# Mutating an antibody Fv against an Amphi-Trp domain-containing protein

The target, an Amphi-Trp domain-containing protein from a Gammaproteobacteria bacterium: MGRETTLFKSKEPKSRADVVSFLHDIANLIEQGGVKLRRGSDEIRFDLPDQLILELKLEDEEKRHKGTQHSFEVELKWYDNSAHAGPVELG

The starting Fv (heavy chain H:, light chain L:, each numbered sequentially; target residues have no prefix): VH: QVQLVQSGAEVKETGESLNISCKVSGNSVTSRVISWVRQMPGNGLEWMGRIGTLSSRINYRPSFQGHVTISADKSTSTAYLQWRSLKASDTAMYYCARNEFILAGYFIVTDTLDIWGQGTMVTVSS VL: EIVMTQSPLTLPVTPGAPASISCRSSQSLLKSNGGNYLDWYLQKPGQSPQLLIYLASIRASGVPDRFSGSGSGTDFTLKISRVEAEDVGVYYCMQSLSLNDFGQGTRLEIK

A model of the two together, with the target as the first chain:
Amino acid sequence: MGRETTLFKSKEPKSRADVVSFLHDIANLIEQGGVKLRRGSDEIRFDLPDQLILELKLEDEEKRHKGTQHSFEVELKWYDNSAHAGPVELG
Amino acid sequence: QVQLVQSGAEVKETGESLNISCKVSGNSVTSRVISWVRQMPGNGLEWMGRIGTLSSRINYRPSFQGHVTISADKSTSTAYLQWRSLKASDTAMYYCARNEFILAGYFIVTDTLDIWGQGTMVTVSS
Amino acid sequence: EIVMTQSPLTLPVTPGAPASISCRSSQSLLKSNGGNYLDWYLQKPGQSPQLLIYLASIRASGVPDRFSGSGSGTDFTLKISRVEAEDVGVYYCMQSLSLNDFGQGTRLEIK
């Protein structure tokens, strides 16, 4: 329905230990609330409100010639105006 | 503009307790991780520990764990450094500083001390 | 805890001359993500410290381009291409890989 613009994207193979280390870093970014993303000359800054929508998705997808791909997705969502945010729903 | 405003200078005796504060003023959304740094007279900087004021998660430099207590009050955006029993060797300037975590590349997150308080001088006489 | 060792401890410099400060860590600050987790701070006389450089080589906002950082792993250098009177103070390196540890400081003086 809505229009989507990608502002920052990255995808790299990582060991499980590297993923753990990065998730600790993400916890620190969430703690501080104001996030600065830099890559070369590009800078994106955004603020996380105190109330967030945390979404989880676990999927299996059958890939041709590769078998089943498993994915676990963790997503944070929020709106600029909290007066328009609905109740948090699970599932 | 975020500012860190520390409590005033303290003159104390060995064995007394002390609680010094660091209040975050300005935009509170961006100032939620606070470090404490000691500078003894004529000496360099020593990182003591930090607190996430939202979560109350605390990390101490091991040499300071058990000697000081770091805490925070989320409702007032204030971090604290507390001694139960001061020693003469606690005489120092104490800074608070904001930790800023920056995503500075693909999966590179770094930590800086980007905004500092004015310092609180603590003098402990025996 | 990571031991950070600076040299020299005192650096007298003629105005306009270059300056170079060394910092060595007891373990590598190069993380598997390719980042070198070393920062530089300046404490001017009577002032609180200020950030100069992070991730070994990235200048903080407002820092003049005469300041540059380099190095990797355990050995890092801060260079000032032309020292000015306002650059007087104590320079600290700090590791940010595992919490934080400061070096002992380098006092830059005008001679």
């Amino acid at each position: 329905m809505g229009r989507e613009t990608t502002l920052f994207k990255s995808k790299e193979p990582k060991s499980r230990a590297d993923v753990v280390s990065f998730l600790h870093d993400i916890a620190n970014l969430i703690e501080q609330g104001g996030v600065k993303l830099r890559r070369g000359s590009d800078e994106i800054r955004f603020d996380l409100p105190d109330q967030l929508i945390l979404e989880l998705k676990l999927e299996d997808e059958e890939k041709r010639h590769k078998g089943t791909q498993h994915s676990f997705e963790v997503e944070l969502k929020w709106y600029d105006n909290s007066a328009h945010a609905g109740p948090v729903e699970l599932g | 503009q975020v500012q860190l405003v520390q409590s005033g200078a303290e003159v104390k005796e060995t064995g007394e307790s002390l609680n010094i504060s660091c209040k975050v003023s300005g935009n509170s959304v961006t100032s939620r991780v606070i470090s404490w740094v000691r500078q003894m007279p004529g000496n360099g900087l020593e990182w003591m520990g930090r607190i996430g004021t939202l979560s109350s998660r605390i990390n101490y430099r091991p040499s300071f764990q058990g000697h000081v207590t770091i805490s925070a009050d989320k409702s007032t955006s204030t971090a604290y450094l507390q001694w139960r029993s001061l020693k003469a060797s606690d005489t120092a300037m104490y800074y608070c500083a904001r930790n800023e975590f920056i995503l500075a590349g693909y999966f590179i997150v770094t930590d800086t001390l980007d905004i500092w308080g004015q310092g609180t001088m603590v003098t402990v006489s025996s | 805890e990571i031991v950070m060792t600076q040299s020299p401890l005192t650096l007298p410099v003629t105005p306009g001359a270059p300056a170079s400060i060394s910092c060595r860590s007891s373990q590598s600050l190069l993380k598997s993500n390719g980042g070198n987790y070393l920062d530089w701070y300046l404490q001017k006389p009577g002032q609180s410290p200020q950030l100069l450089i992070y991730l070994a080589s990235i200048r903080a906002s407002g820092v003049p381009d005469r300041f540059s950082g380099s190095g990797s792993g355990t050995d890092f250098t801060l260079k000032i291409s032309r020292v000015e009177a306002e650059d007087v103070g104590v320079y600290y390196c700090m590791q940010s890989l595992s919490l934080n540890d400061f070096g002992q400081g380098t006092r830059l003086e005008i001679k």

The structures here are computed, so read every effect on binding as a prediction rather than a measurement.

## Trial 1: H:T30E and H:E100Y

H:T30 in CDR-H1 grazes Q32, G34 and D47, while H:E100 in CDR-H3 forms a salt bridge with K36. Per the model, the pair probably enhances recognition of the target, and it becomes the parent.

H:E30 packs against Q32 and G34 and pairs with R45. H:Y100 gives up the K36 bridge to lie against Q32. Better coverage of this helix end may outweigh the lost bridge, though either mutation could be responsible.

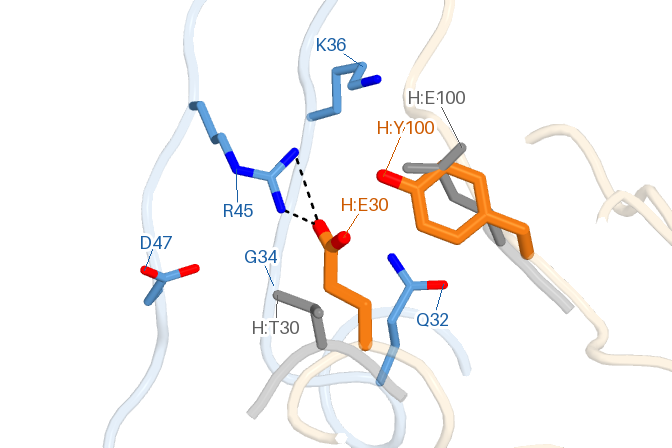
H:T30E and H:E100Y near Q32, K36 and R45, with old side chains gray, new ones orange and target residues blue. Throughout, dashed lines are the polar contacts of just the one model drawn; the text goes by what most predictions agree on, which may be fewer bonds.

## Trial 2: H:V29R and H:E30N

In the parent, H:V29 has no stable contact, and H:E30 holds R45. The predicted annotation is roughly affinity-neutral, so the parent stays.

H:R29 only skims the target, and H:N30 hydrogen-bonds to the G34 backbone. Either that bond compensates or the R45 bridge is worth little.

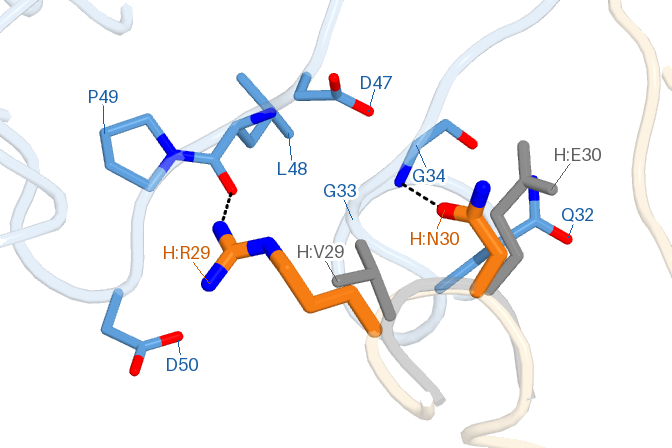
H:V29R and H:E30N beside Q32, G34 and D47.

## Trial 3: H:F101N and H:L103W

In CDR-H3, H:F101 rests on N28, L29 and Q32. H:L103 touches L37 and pairs its backbone with K36 and R38. When it comes to these mutations, predicted binding gets much worse.

The backbone bonds survive, and H:W103 even reaches F22, I26 and L29, but H:N101 packs only on L29. Losing the phenyl ring may be costly, or tryptophan may crowd the site.

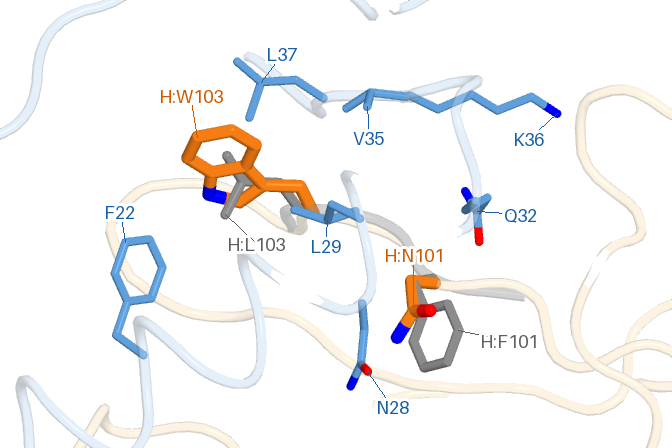
H:F101N and H:L103W among F22, N28, L29, Q32 and L37.

## Trial 4: H:G105E and H:Y106G

Further along CDR-H3, H:G105 makes a backbone bond with R38, and H:Y106 lies against F8 and S10. This pair makes modelled binding stronger and becomes the parent.

H:E105 keeps the backbone bond and packs on F8 and R39, while H:G106 hardly touches the target. H:L103 also gains L29. Plausibly, glutamate suits the basic surroundings and glycine lets the loop settle, but their effects cannot be separated.

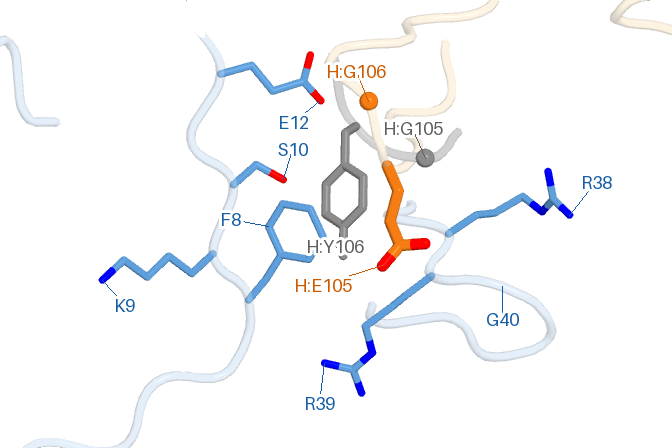
H:G105E and H:Y106G near F8, S10, R38 and R39.

## Trial 5: H:V29R and H:T53S

H:V29 now brushes Q32 and G34, and H:T53 in CDR-H2 bonds to E31 through its backbone. The change seems to do little for predicted binding, and is not kept.

H:R29 finds the L48 backbone to no evident benefit. H:S53 preserves the E31 bond, which apparently doesn't need threonine's methyl group.

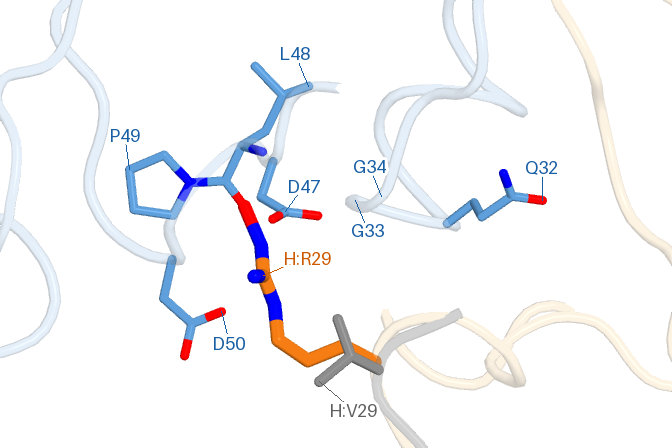
H:V29R near Q32, G34 and L48.

## Trial 6: H:R57Y and H:A104L

H:R57 in CDR-H2 makes no lasting contact, and H:A104 in CDR-H3 just reaches R38. Per the model, these mutations probably leave recognition intact, and the parent stands.

H:Y57 stays off the target too. H:L104 packs on R38, but leaning on a long, flexible arginine may be worth little.

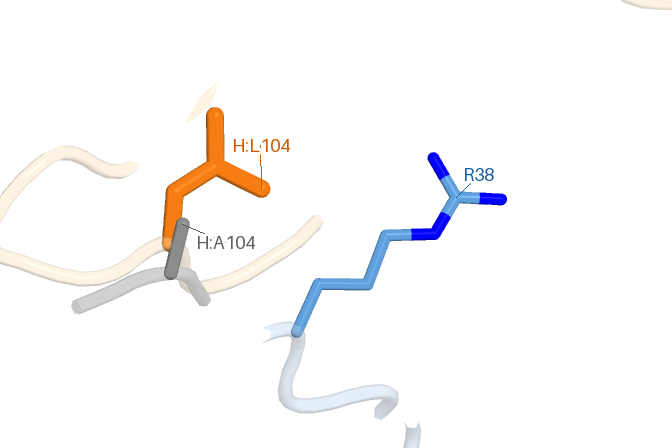
H:A104L next to R38.

## Trial 7: H:S55W and L:S32D

H:S55 in CDR-H2 hydrogen-bonds to E31 through both backbone and side chain. L:S32 in CDR-L1 hydrogen-bonds to D18. The predicted annotation is strongly affinity-reducing.

H:W55 packs on A27 and E31 but loses both bonds, and L:D32 puts a negative charge beside D18. Each carboxylate loses a small hydrogen-bond donor, which likely explains the drop.

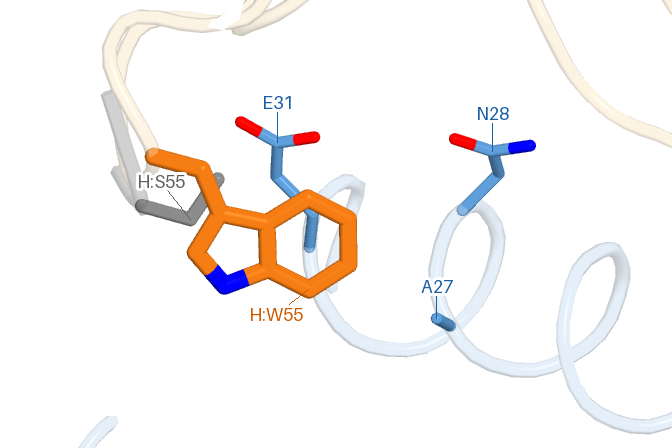
H:S55W beside A27, N28 and E31.

## Trial 8: H:L103R and H:G106N

H:L103 sits against F22, L29 and L37, while H:G106 grazes E12 and K14. With this pair, computed binding gets far worse.

H:R103 loses F22, L29 and the backbone bond to K36, and H:E105 loses its bond to R38. H:N106 stays peripheral. The likeliest cause is a charge in a hydrophobic patch disrupting the strand pairing.

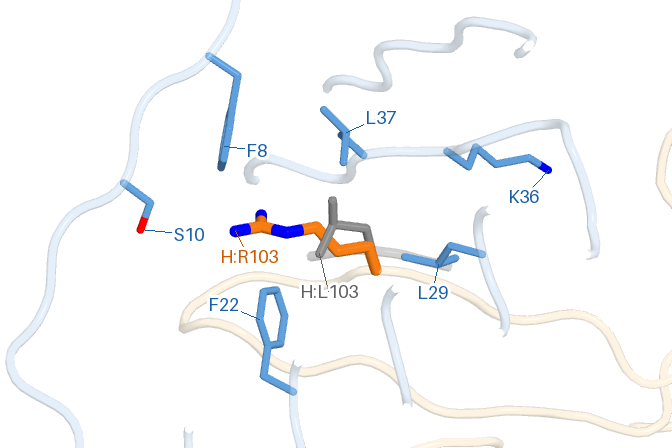
H:L103R among F8, F22, L29, K36 and L37.

## Trial 9: H:E30L and H:A104L

H:E30 touches G34 and bridges to R45, but also lies near the like-charged D47. H:A104 has only slight contact with R38. The pair makes predicted binding little different, so the parent remains.

H:L30 merely brushes Q32, and H:L104 again packs on R38. The R45 bridge looks dispensable, perhaps because repulsion from D47 offsets it.

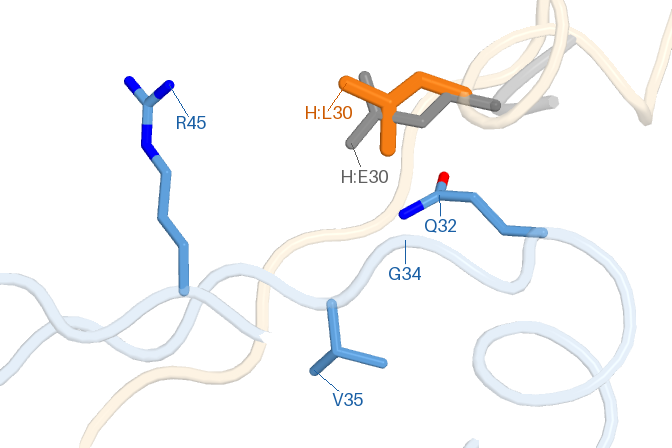
H:E30L near Q32, G34 and R45.

## Trial 10: H:F107W and L:S32E

H:F107 in CDR-H3 covers S10, K11, E12, K14 and F22, and L:S32 bonds to D18. The change seems to do next to nothing in the model, and is dropped.

H:W107 covers the same residues, suggesting room for a larger ring. L:E32 packs against D18 despite the matching charge, so the serine's bond appears nonessential. That points toward H:S55W as the main problem in trial 7.

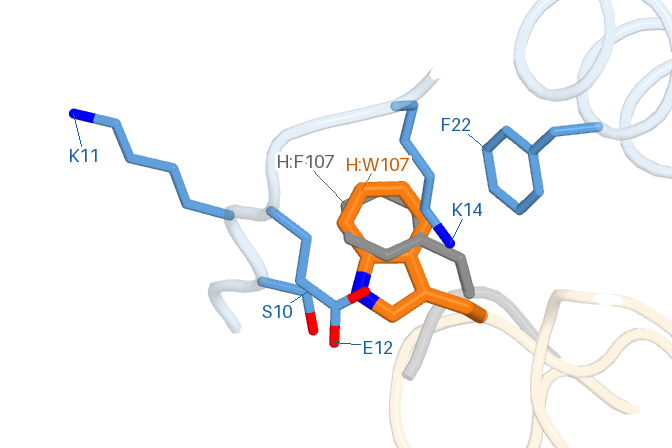
H:F107W against S10, K11, E12, K14 and F22.

## Trial 11: H:S55D and L:S32Q

These are again the serines that bond to E31 and D18, respectively. Per the model, the pair probably impairs recognition severely.

H:D55 loses both bonds and sets its carboxylate near E31, while L:Q32 scarcely reaches D18. Since L:S32E was tolerated, H:S55D is the stronger suspect.

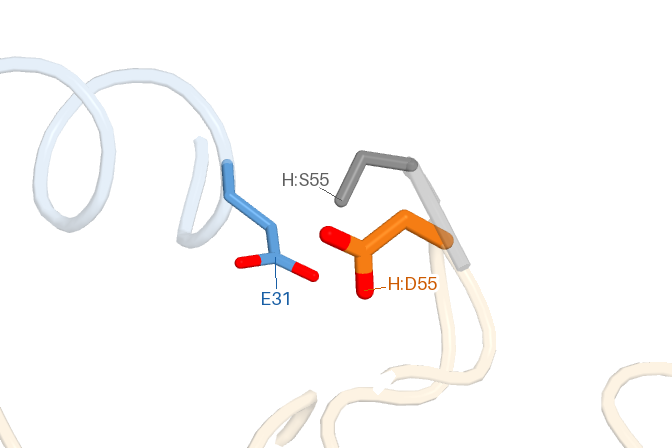
H:S55D facing E31.

## Trial 12: H:L54I and L:Y54N

H:L54 in CDR-H2 packs on E31 and bonds to it through the backbone. The framework residue L:Y54 lightly touches R38. The predicted annotation is about affinity-neutral, and neither mutation is kept.

H:I54 reproduces both interactions, as a similar aliphatic residue might. L:N54 loses a contact that was probably marginal anyway.

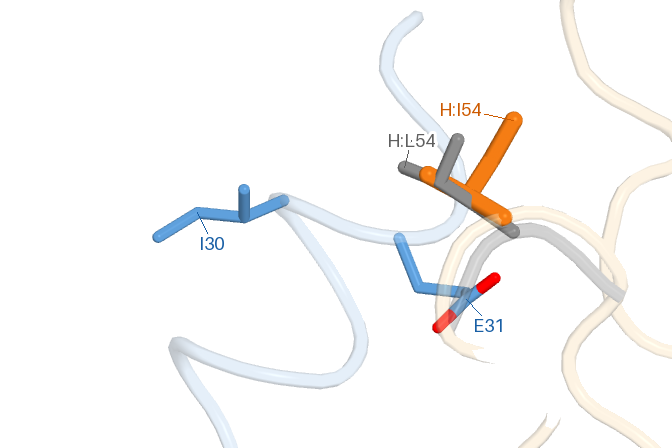
H:L54I beside I30 and E31.

## Trial 13: H:E30Q and H:F107L

H:E30 pairs with R45, and H:F107 spans the S10–K14 loop and F22. Here, modelled binding gets worse.

H:Q30 loses the bridge, H:L107 loses K11 and K14, and H:L103 slips off L29. Other replacements of H:E30 were tolerated, so the missing aromatic ring is the likelier cause.

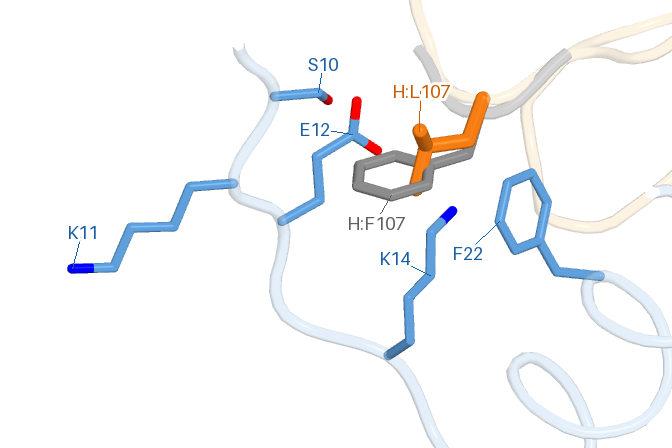
H:F107L near S10, K11, E12, K14 and F22.

## Trial 14: H:G52T and L:N33R

H:G52 in CDR-H2 just touches E31, and L:N33 in CDR-L1 just touches K14. The pair makes predicted binding much weaker.

H:T52 packs on E31 and L:R33 gains a salt bridge with E12, but H:R32 and H:V33 lose their packing on the helix end. Threonine may wedge those neighbors away, though L:N33R cannot be ruled out.

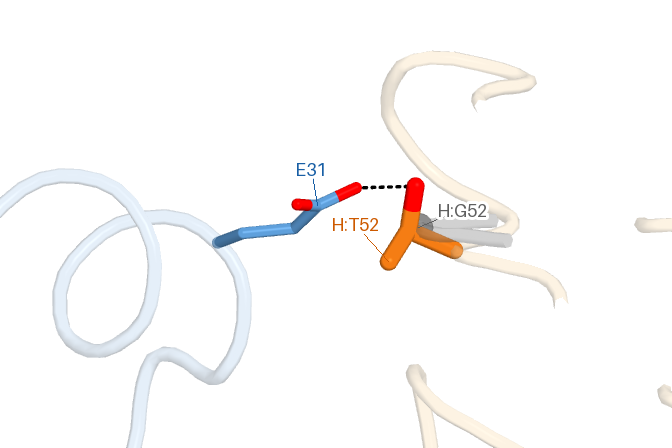
H:G52T next to E31.

## Trial 15: H:Y100R and H:F107Y

H:Y100 lies on Q32, and H:F107 on the S10–K14 loop and F22. The change seems to hurt predicted binding, so the parent stays.

H:R100 leaves Q32 and sits close to K36 and R45, where repulsion is plausible. H:Y107 adds hydrogen bonds to S10 but loses K11, so it may share the blame.

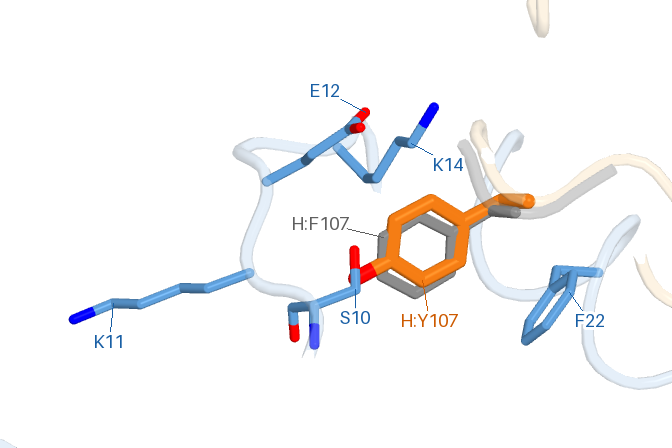
H:F107Y beside S10, K11, E12, K14 and F22.

## The resulting design

The best design is the one from trial 4, carrying H:T30E, H:E100Y, H:G105E and H:Y106G. It is predicted to bind far better than the start, with a confidently modelled interface.

Its sequence: VH: QVQLVQSGAEVKETGESLNISCKVSGNSVESRVISWVRQMPGNGLEWMGRIGTLSSRINYRPSFQGHVTISADKSTSTAYLQWRSLKASDTAMYYCARNYFILAEGFIVTDTLDIWGQGTMVTVSS VL: EIVMTQSPLTLPVTPGAPASISCRSSQSLLKSNGGNYLDWYLQKPGQSPQLLIYLASIRASGVPDRFSGSGSGTDFTLKISRVEAEDVGVYYCMQSLSLNDFGQGTRLEIK

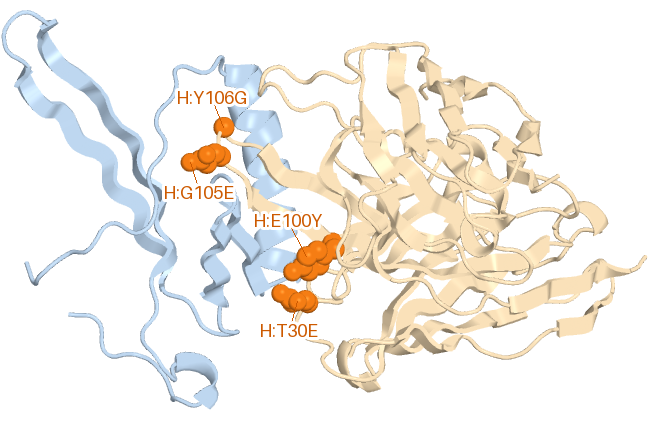
The final complex, with the target pale blue, the Fv pale orange and side chains that differ from the start as orange spheres.

## What this target wants from a binder

Because mutations came in pairs, preferences at single positions are inferences. The predictions favor a CDR-H3 that pairs its backbone with the target strand at K36 and R38. That loop does best with phenylalanine at H:101 on the helix, leucine at H:103 against F22, L29 and L37, and phenylalanine or tryptophan at H:107. Tyrosine at H:100 and the H:E105/H:G106 combination fit alongside.

The other apparent anchor is E31, where the models favor glycine at H:52, an aliphatic residue at H:54 and serine's small hydroxyl at H:55. Positions H:29, H:30, H:57 and H:104 look permissive.

The predictions argue against bulk or negative charge at H:55, positive charge at H:100 or H:103, and shrinking the aromatics at H:101 or H:107. They also discourage adding a contact at the expense of existing ones around E31 and Q32.